Antibody mutations at a helix-and-strand surface of an InsJ-like protein

The site posed a problem of mixed chemistry: aromatic and aliphatic side chains lay among asparagines, glutamines and exposed backbone, so covering the nonpolar surface meant also accommodating groups that need hydrogen bonds. The target was the insertion element IS150 protein InsJ-like helix-turn-helix domain-containing protein, and the binder was an antibody Fv. Binding was never measured, and every structure and outcome described here was computed.

Target sequence: MPQARLPFFPEEIELINTYIGVQKKNGIIYYFNGMMPVFQHPEEDFSSFRLFTSQLVVNGNVKQVDIVRAFDVSPVSVKRWVKKYREKGAWAFFY

Starting design: VH: QVQLVQSGAEVKKPGSSVKVSCKASGYDFAYYFLNWVRQAPGQGLEWIGQIAPLNGATNYNAKFQGRVTITVDKSTTTAYMELSSLRSEDTAVYFCAGLAFDASALALAYWGQGTTVTVSS VL: DIQMTQSPSSLSASVGDRVTITCKASQDIYKNLAWYQQKPGKAPKFLIYYAKYLAWGVPDRFSGSGSGTDFTLTISSLQPEDFATYFCQQNRNPPTTFGQGTKLEIK

Antibody residues carry the prefix H: (heavy chain) or L: (light chain), and unprefixed residues belong to the target. Numbering is sequential along each chain.

Round 1 introduced H:p.Ala30Thr + H:p.Leu54Lys + H:p.Ala103Gly + L:p.Pro95Leu. The H:Ala30 backbone had hydrogen-bonded to Gln40, H:Leu54 had lain against Ile28, Gln40, His41 and Pro42, and H:Ala103 had met Phe52, while L:Pro95 had no consistent partner. The set was strongly disfavored by the calculation, leaving the start as the working design. The variant could not be placed reliably. A charge in the leucine's niche may have been costly, as may altered flexibility in the CDR3 loops.

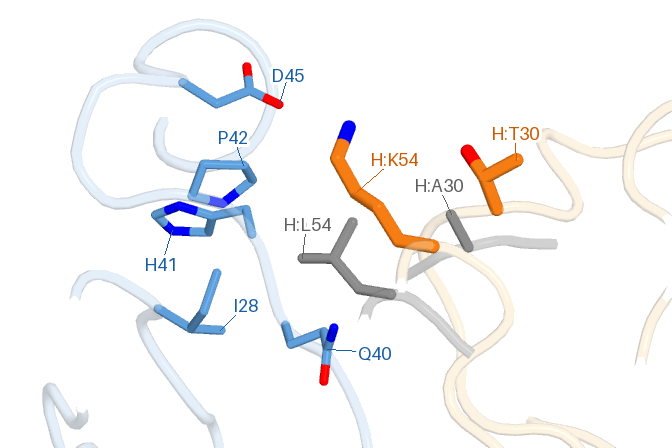
H:p.Leu54Lys and H:p.Ala30Thr near Ile28, Gln40, His41 and Pro42, with old side chains gray, new ones orange and target residues blue. Throughout, dashed lines are the polar contacts of just the one model drawn; some don't hold up in repeat predictions, and the text doesn't count them.

Round 2 tested H:p.Gln50Gly, at a CDR-H2 residue that had only grazed Met36 and Pro37. It ranked far worse and was dropped. No dependable binding mode emerged. Such light contacts did not explain the loss, and the glutamine may instead have supported neighboring loops.

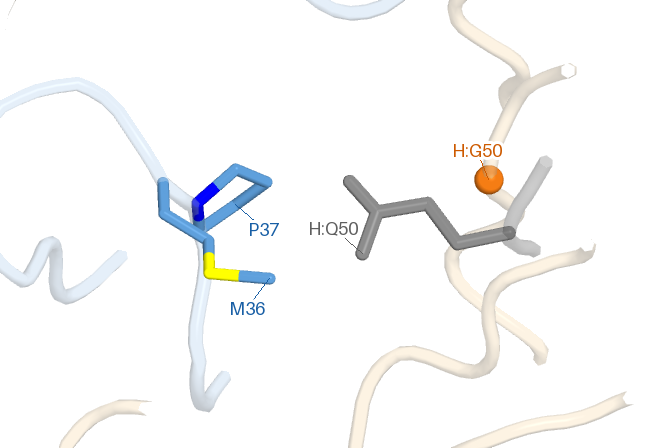
H:p.Gln50Gly beside Met36 and Pro37.

Round 3 made H:p.Leu106Val in CDR-H3. The leucine had contacted Ile20, Asn33 and Asn61, with a backbone hydrogen bond to Asn33. Predicted binding was reduced, and leucine stayed. Valine touched only Asn33, while H:Phe33 lost Tyr30 and Phe39 and L:Asn91 lost Met36. The shorter side chain probably could not reach across this patch.

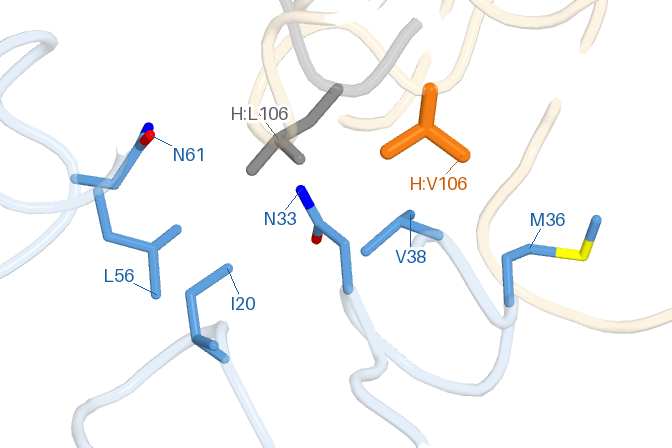
H:p.Leu106Val among Ile20, Asn33, Val38, Leu56 and Asn61.

Round 4 placed H:p.Tyr31Pro in CDR-H1. The tyrosine had covered Phe39 through Pro42, Asp45 and Ser48, hydrogen-bonding to Asp45 and, backbone to backbone, to Gln40. The mutation was strongly favored by the calculation and entered the working design. Proline kept only the Phe39 contact and the Gln40 bond. Elsewhere, H:Phe101 gained Trp91, L:Tyr49 gained Asn59, and H:Leu106 reached Leu56 while losing its bond to Asn33. Proline restricts backbone rotation, so it may have steadied the loop, or its smaller size may have let the antibody settle differently.

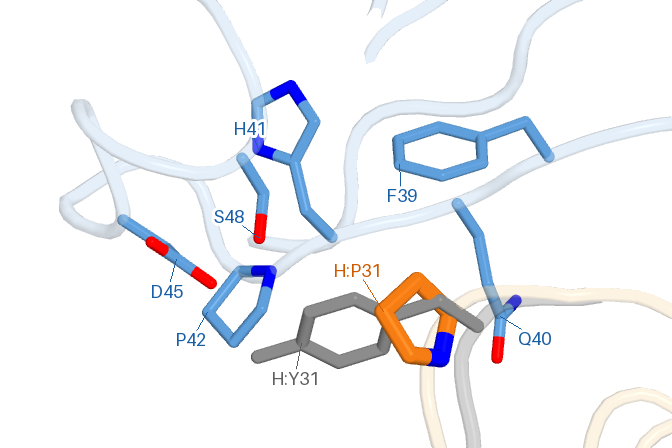
H:p.Tyr31Pro with Phe39, Gln40, Asp45 and Ser48.

Round 5 combined H:p.Tyr27Met + H:p.Pro31Ile + H:p.Leu106Met. H:Tyr27 had brushed Trp91, H:Pro31 had engaged Phe39 and Gln40, and H:Leu106 had rested on Asn33, Val38, Leu56 and Asn61. The variant greatly underperformed in silico and was discarded. H:Met27 had no regular contact, H:Ile31 lacked the Gln40 bond, and H:Met106 lost Leu56 and Asn61. Loosening both patches plausibly outweighed a new bond from H:Ser104 to Asn59.

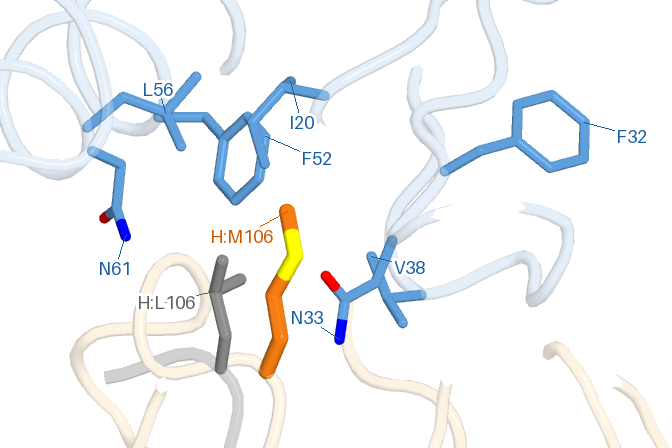
H:p.Leu106Met with Asn33, Val38, Leu56 and Asn61.

Round 6 examined H:p.Asp102Asn, where the aspartate's backbone had hydrogen-bonded to Tyr85. This was computed to be unfavorable and was not kept. Asparagine made only faint contact with Gln55 and Tyr85. Removing the charge may have shifted CDR-H3, with nothing in this background to replace the lost bond.

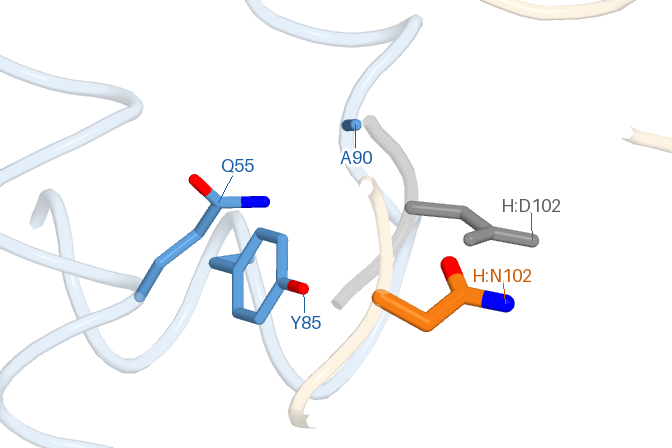
H:p.Asp102Asn near Gln55, Tyr85 and Ala90.

Round 7 comprised H:p.Asp28Asn + H:p.Pro31Tyr + H:p.Leu54Lys + H:p.Leu106Pro. H:Asp28 had skimmed Ser48, Trp91 and Phe94, H:Pro31 had held Phe39 and Gln40, and the leucines had occupied the patches around Ile28 and Val38, respectively. Predicted binding was greatly reduced, and the working design stood. The complex was too uncertain to assign contacts. Reversing round 4, charging H:54 and constraining CDR-H3 could each have contributed.

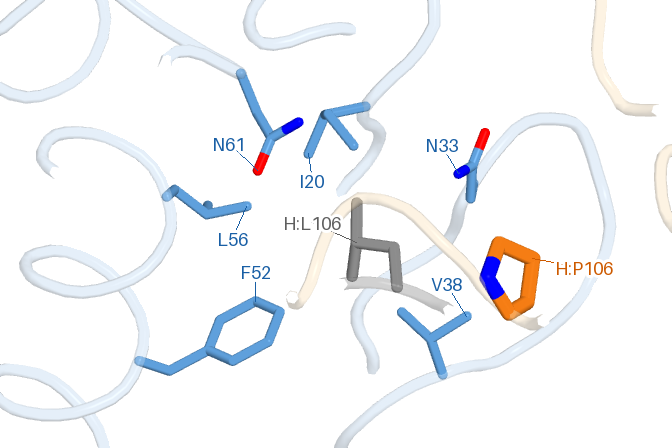
H:p.Leu106Pro with Ile20, Asn33, Val38 and Leu56.

Round 8 applied H:p.Tyr27Ser + H:p.Ala52Thr + H:p.Asn55Tyr + H:p.Leu99Met. In that order, the old residues had grazed Trp91, contacted Gln40, hydrogen-bonded to Tyr30 and leaned on Val38. The combination ranked far worse and was set aside. Its orientation on the target was unresolved, so crowding by the larger CDR-H2 side chains remained only a conjecture.

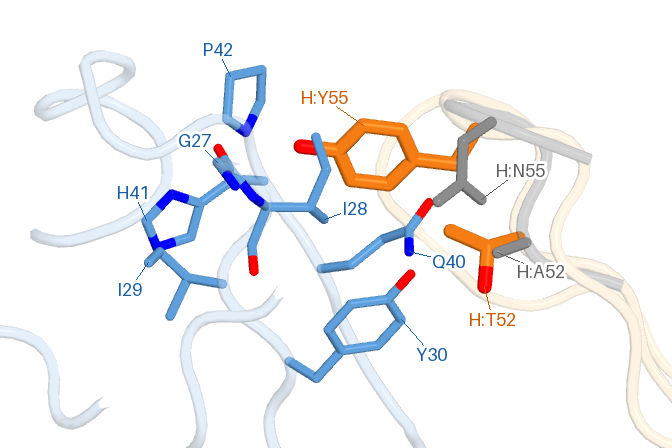
H:p.Asn55Tyr and H:p.Ala52Thr, overlaid on the earlier design's pose, near Ile28, Tyr30 and Gln40.

Round 9 brought H:p.Asp28Glu + L:p.Asn32Lys + L:p.Thr96Arg. H:Asp28 had sat at the fringe near Trp91, L:Asn32 had hydrogen-bonded to Asn33, and L:Thr96 had touched Met36. The calculation strongly disfavored the set, which was dropped. No trustworthy complex resulted. Long cationic side chains probably fitted poorly where compact neutral ones had faced an amide and a methionine.

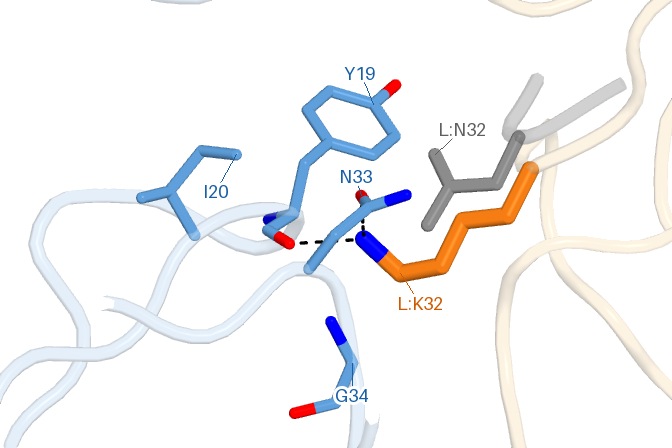
L:p.Asn32Lys beside Tyr19, Ile20, Asn33 and Gly34.

Round 10 tested H:p.Asn59Gly + H:p.Ala103Trp + L:p.Tyr53His. All had been marginal contacts: H:Asn59 with Pro37, H:Ala103 with target Asn59 and Tyr85, and L:Tyr53 with target Asn59 and Gly60. Predicted binding was essentially unchanged, and the working design was retained. H:Gly59 had no stable partner, the H:Trp103 backbone bonded to Tyr85, and L:His53 still brushed Asn59. These positions seemed tolerant, although opposing effects could have cancelled.

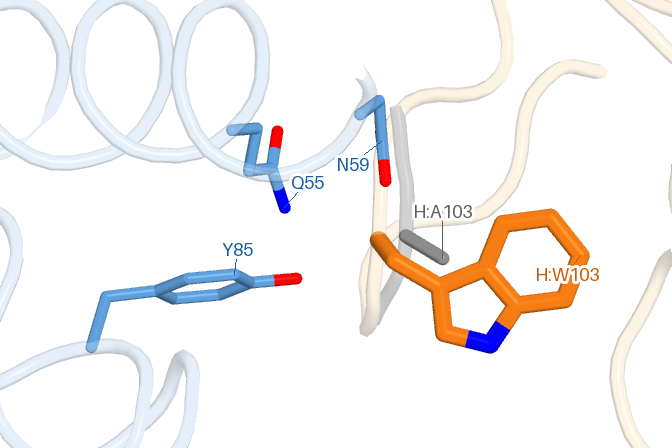
H:p.Ala103Trp near Gln55, Asn59 and Tyr85.

Round 11 introduced H:p.Leu106Phe + L:p.Tyr53Arg + L:p.Arg92Ile. H:Leu106 had spanned Asn33, Val38, Leu56 and Asn61, L:Tyr53 had skirted Asn59 and Gly60, and L:Arg92 had paired with the Met35 and Met36 backbone. The variant outperformed the working design in silico and replaced it. H:Phe106 added Ile20 to the leucine's contacts, and L:Arg53 lay against Asn59 and bonded to its backbone. L:Ile92 met Tyr19 and Gly34 while keeping the Met35 bond. Nearby, H:Asp102 engaged Gln55 and Asn59. Fuller nonpolar packing was a plausible cause, but no single mutation could be credited.

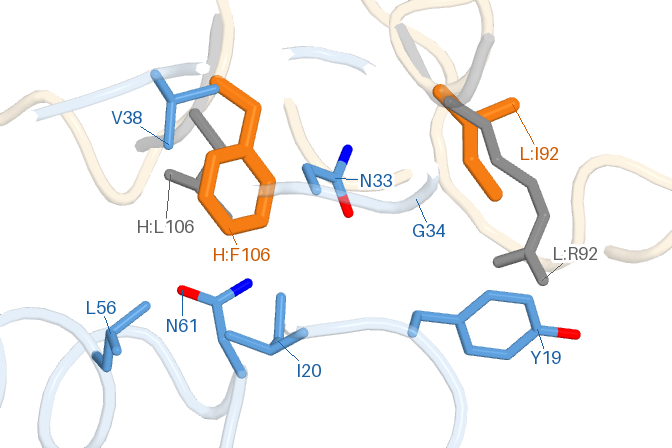
H:p.Leu106Phe and L:p.Arg92Ile with Tyr19, Ile20, Gly34, Val38 and Leu56.

Round 12 made L:p.Tyr30Trp + L:p.Asn32Ser + L:p.Ile92Val. L:Tyr30 had contacted Tyr19, L:Asn32 had bonded to Asn33, and L:Ile92 had engaged Tyr19, Gly34 and Met35. The variant ranked about the same and was not adopted. Tryptophan and serine preserved their predecessors' interactions, while valine lost its packing but bonded to the backbone of both Met35 and Met36. Similar chemistry apparently served equally well.

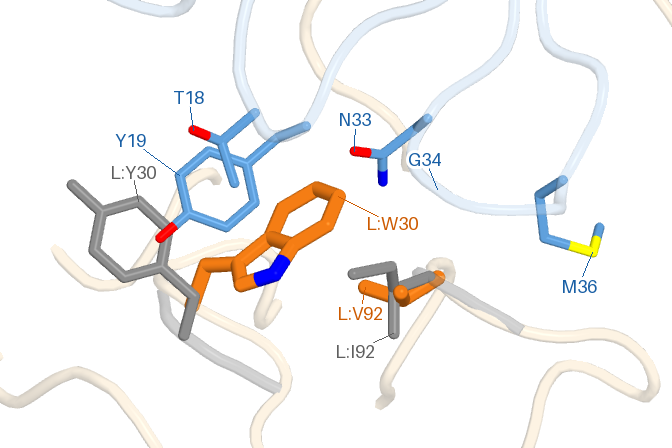
L:p.Ile92Val and L:p.Tyr30Trp beside Tyr19, Gly34 and Met36.

Round 13 examined H:p.Ser104Ala. The serine had nestled against Gln55 and Leu56, hydrogen-bonding to Asn59 and the Gln55 backbone. The mutation was computed to be roughly neutral, and serine stayed. Alanine kept the packing and bonded to Asn59 through its backbone, while the H:Ala103 backbone gained a bond to Gln55. Main-chain bonds seemingly compensated for the hydroxyl.

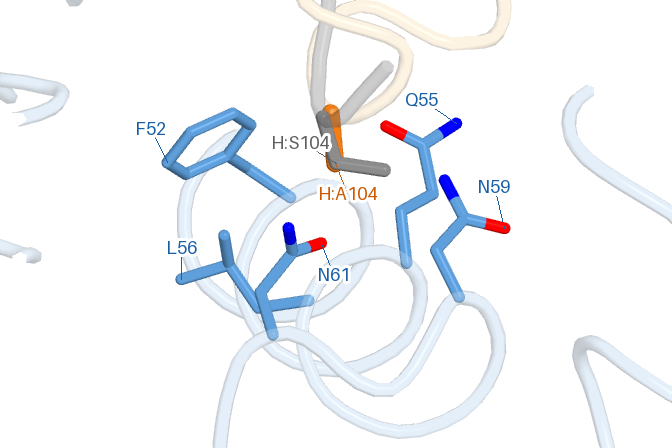
H:p.Ser104Ala with Phe52, Gln55, Leu56 and Asn59.

Round 14 combined H:p.Asn55Tyr + H:p.Phe106Val + L:p.Asn91Ile + L:p.Ile92Arg. H:Asn55 had bonded to Tyr30, H:Phe106 had filled the patch between Ile20 and Leu56, the L:Asn91 backbone had bonded to Asn33, and L:Ile92 had covered Tyr19 and Gly34. The set was computed to be highly unfavorable and was discarded. H:Tyr55 and L:Ile91 exchanged their hydrogen bonds for contacts with Ile28 and Met36, respectively. H:Val106 lost Ile20, Val38 and Leu56, and L:Arg92 lost Tyr19. Valine's short reach probably contributed, as in round 3.

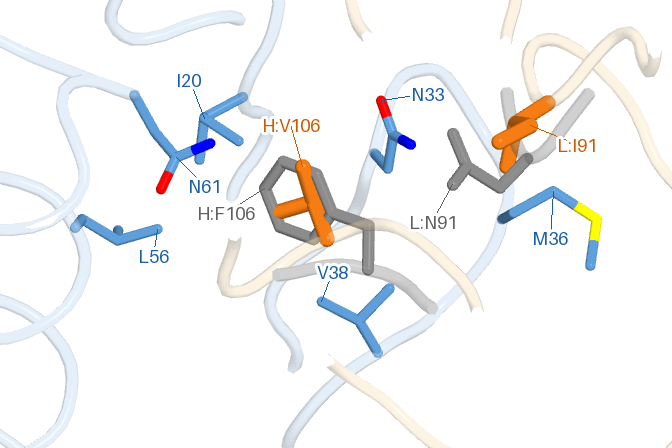
H:p.Phe106Val and L:p.Asn91Ile among Ile20, Asn33, Met36, Val38 and Leu56.

Round 15 applied H:p.Phe101Val + H:p.Asp102Asn + H:p.Ser104Ala + L:p.Arg53Asn. The H:Phe101 backbone had bonded to Gln55, H:Asp102 and H:Ser104 had each engaged Gln55 and Asn59, and L:Arg53 had contacted and bonded to Asn59. Predicted binding was improved, and the mutations were kept. H:Val101 retained the Gln55 bond and reached Ala90, H:Ala104 added Phe52, and the H:Ala103 backbone bonded to Gln55. H:Asn102, H:Ala104 and L:Asn53 all hydrogen-bonded to Asn59. Because H:p.Asp102Asn alone had ranked worse and H:p.Ser104Ala alone had been neutral, the gain likely arose from the other mutations or from the changed context.

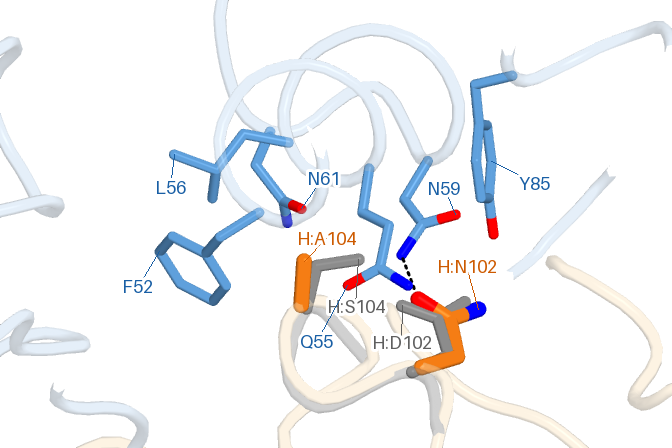
H:p.Ser104Ala and H:p.Asp102Asn with Phe52, Gln55, Leu56 and Asn59.

The round 15 design was the best overall and ranked far better than the start. It carried H:p.Tyr31Pro + H:p.Phe101Val + H:p.Asp102Asn + H:p.Ser104Ala + H:p.Leu106Phe + L:p.Tyr53Asn + L:p.Arg92Ile.

Final design: VH: QVQLVQSGAEVKKPGSSVKVSCKASGYDFAPYFLNWVRQAPGQGLEWIGQIAPLNGATNYNAKFQGRVTITVDKSTTTAYMELSSLRSEDTAVYFCAGLAVNAAAFALAYWGQGTTVTVSS VL: DIQMTQSPSSLSASVGDRVTITCKASQDIYKNLAWYQQKPGKAPKFLIYYAKNLAWGVPDRFSGSGSGTDFTLTISSLQPEDFATYFCQQNINPPTTFGQGTKLEIK

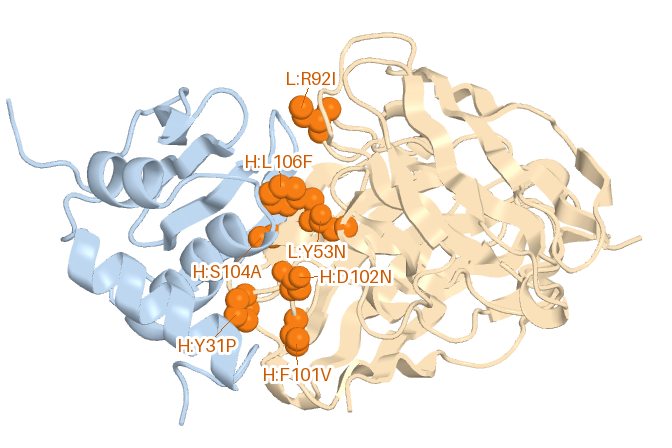
The whole final complex, with the target pale blue, the binder pale orange and side chains differing from the start as orange spheres.

Taken together, the predictions favored a binder that combined nonpolar packing with backbone hydrogen bonds. The clearest preferences, each isolated by a single mutation, were proline over tyrosine at H:31 beside Phe39 and Gln40, glutamine over glycine at H:50, and a hydrophobe larger than valine at H:106, where phenylalanine reached Ile20, Val38 and Leu56. Less directly, they favored compact residues at H:101 to H:104 bonding to Gln55 and Asn59, leucine at H:54, and hydrogen-bonding side chains at H:55, L:32 and L:53. The loops around Tyr19 and Gly34 were suited by an aromatic residue at L:30 and a branched hydrophobe at L:92. Besides shortening H:50 or H:106, the changes to avoid were long cationic residues at H:54, L:32 or L:96, tyrosine at H:55, and methionine or proline at H:106, although these were tested only in combination.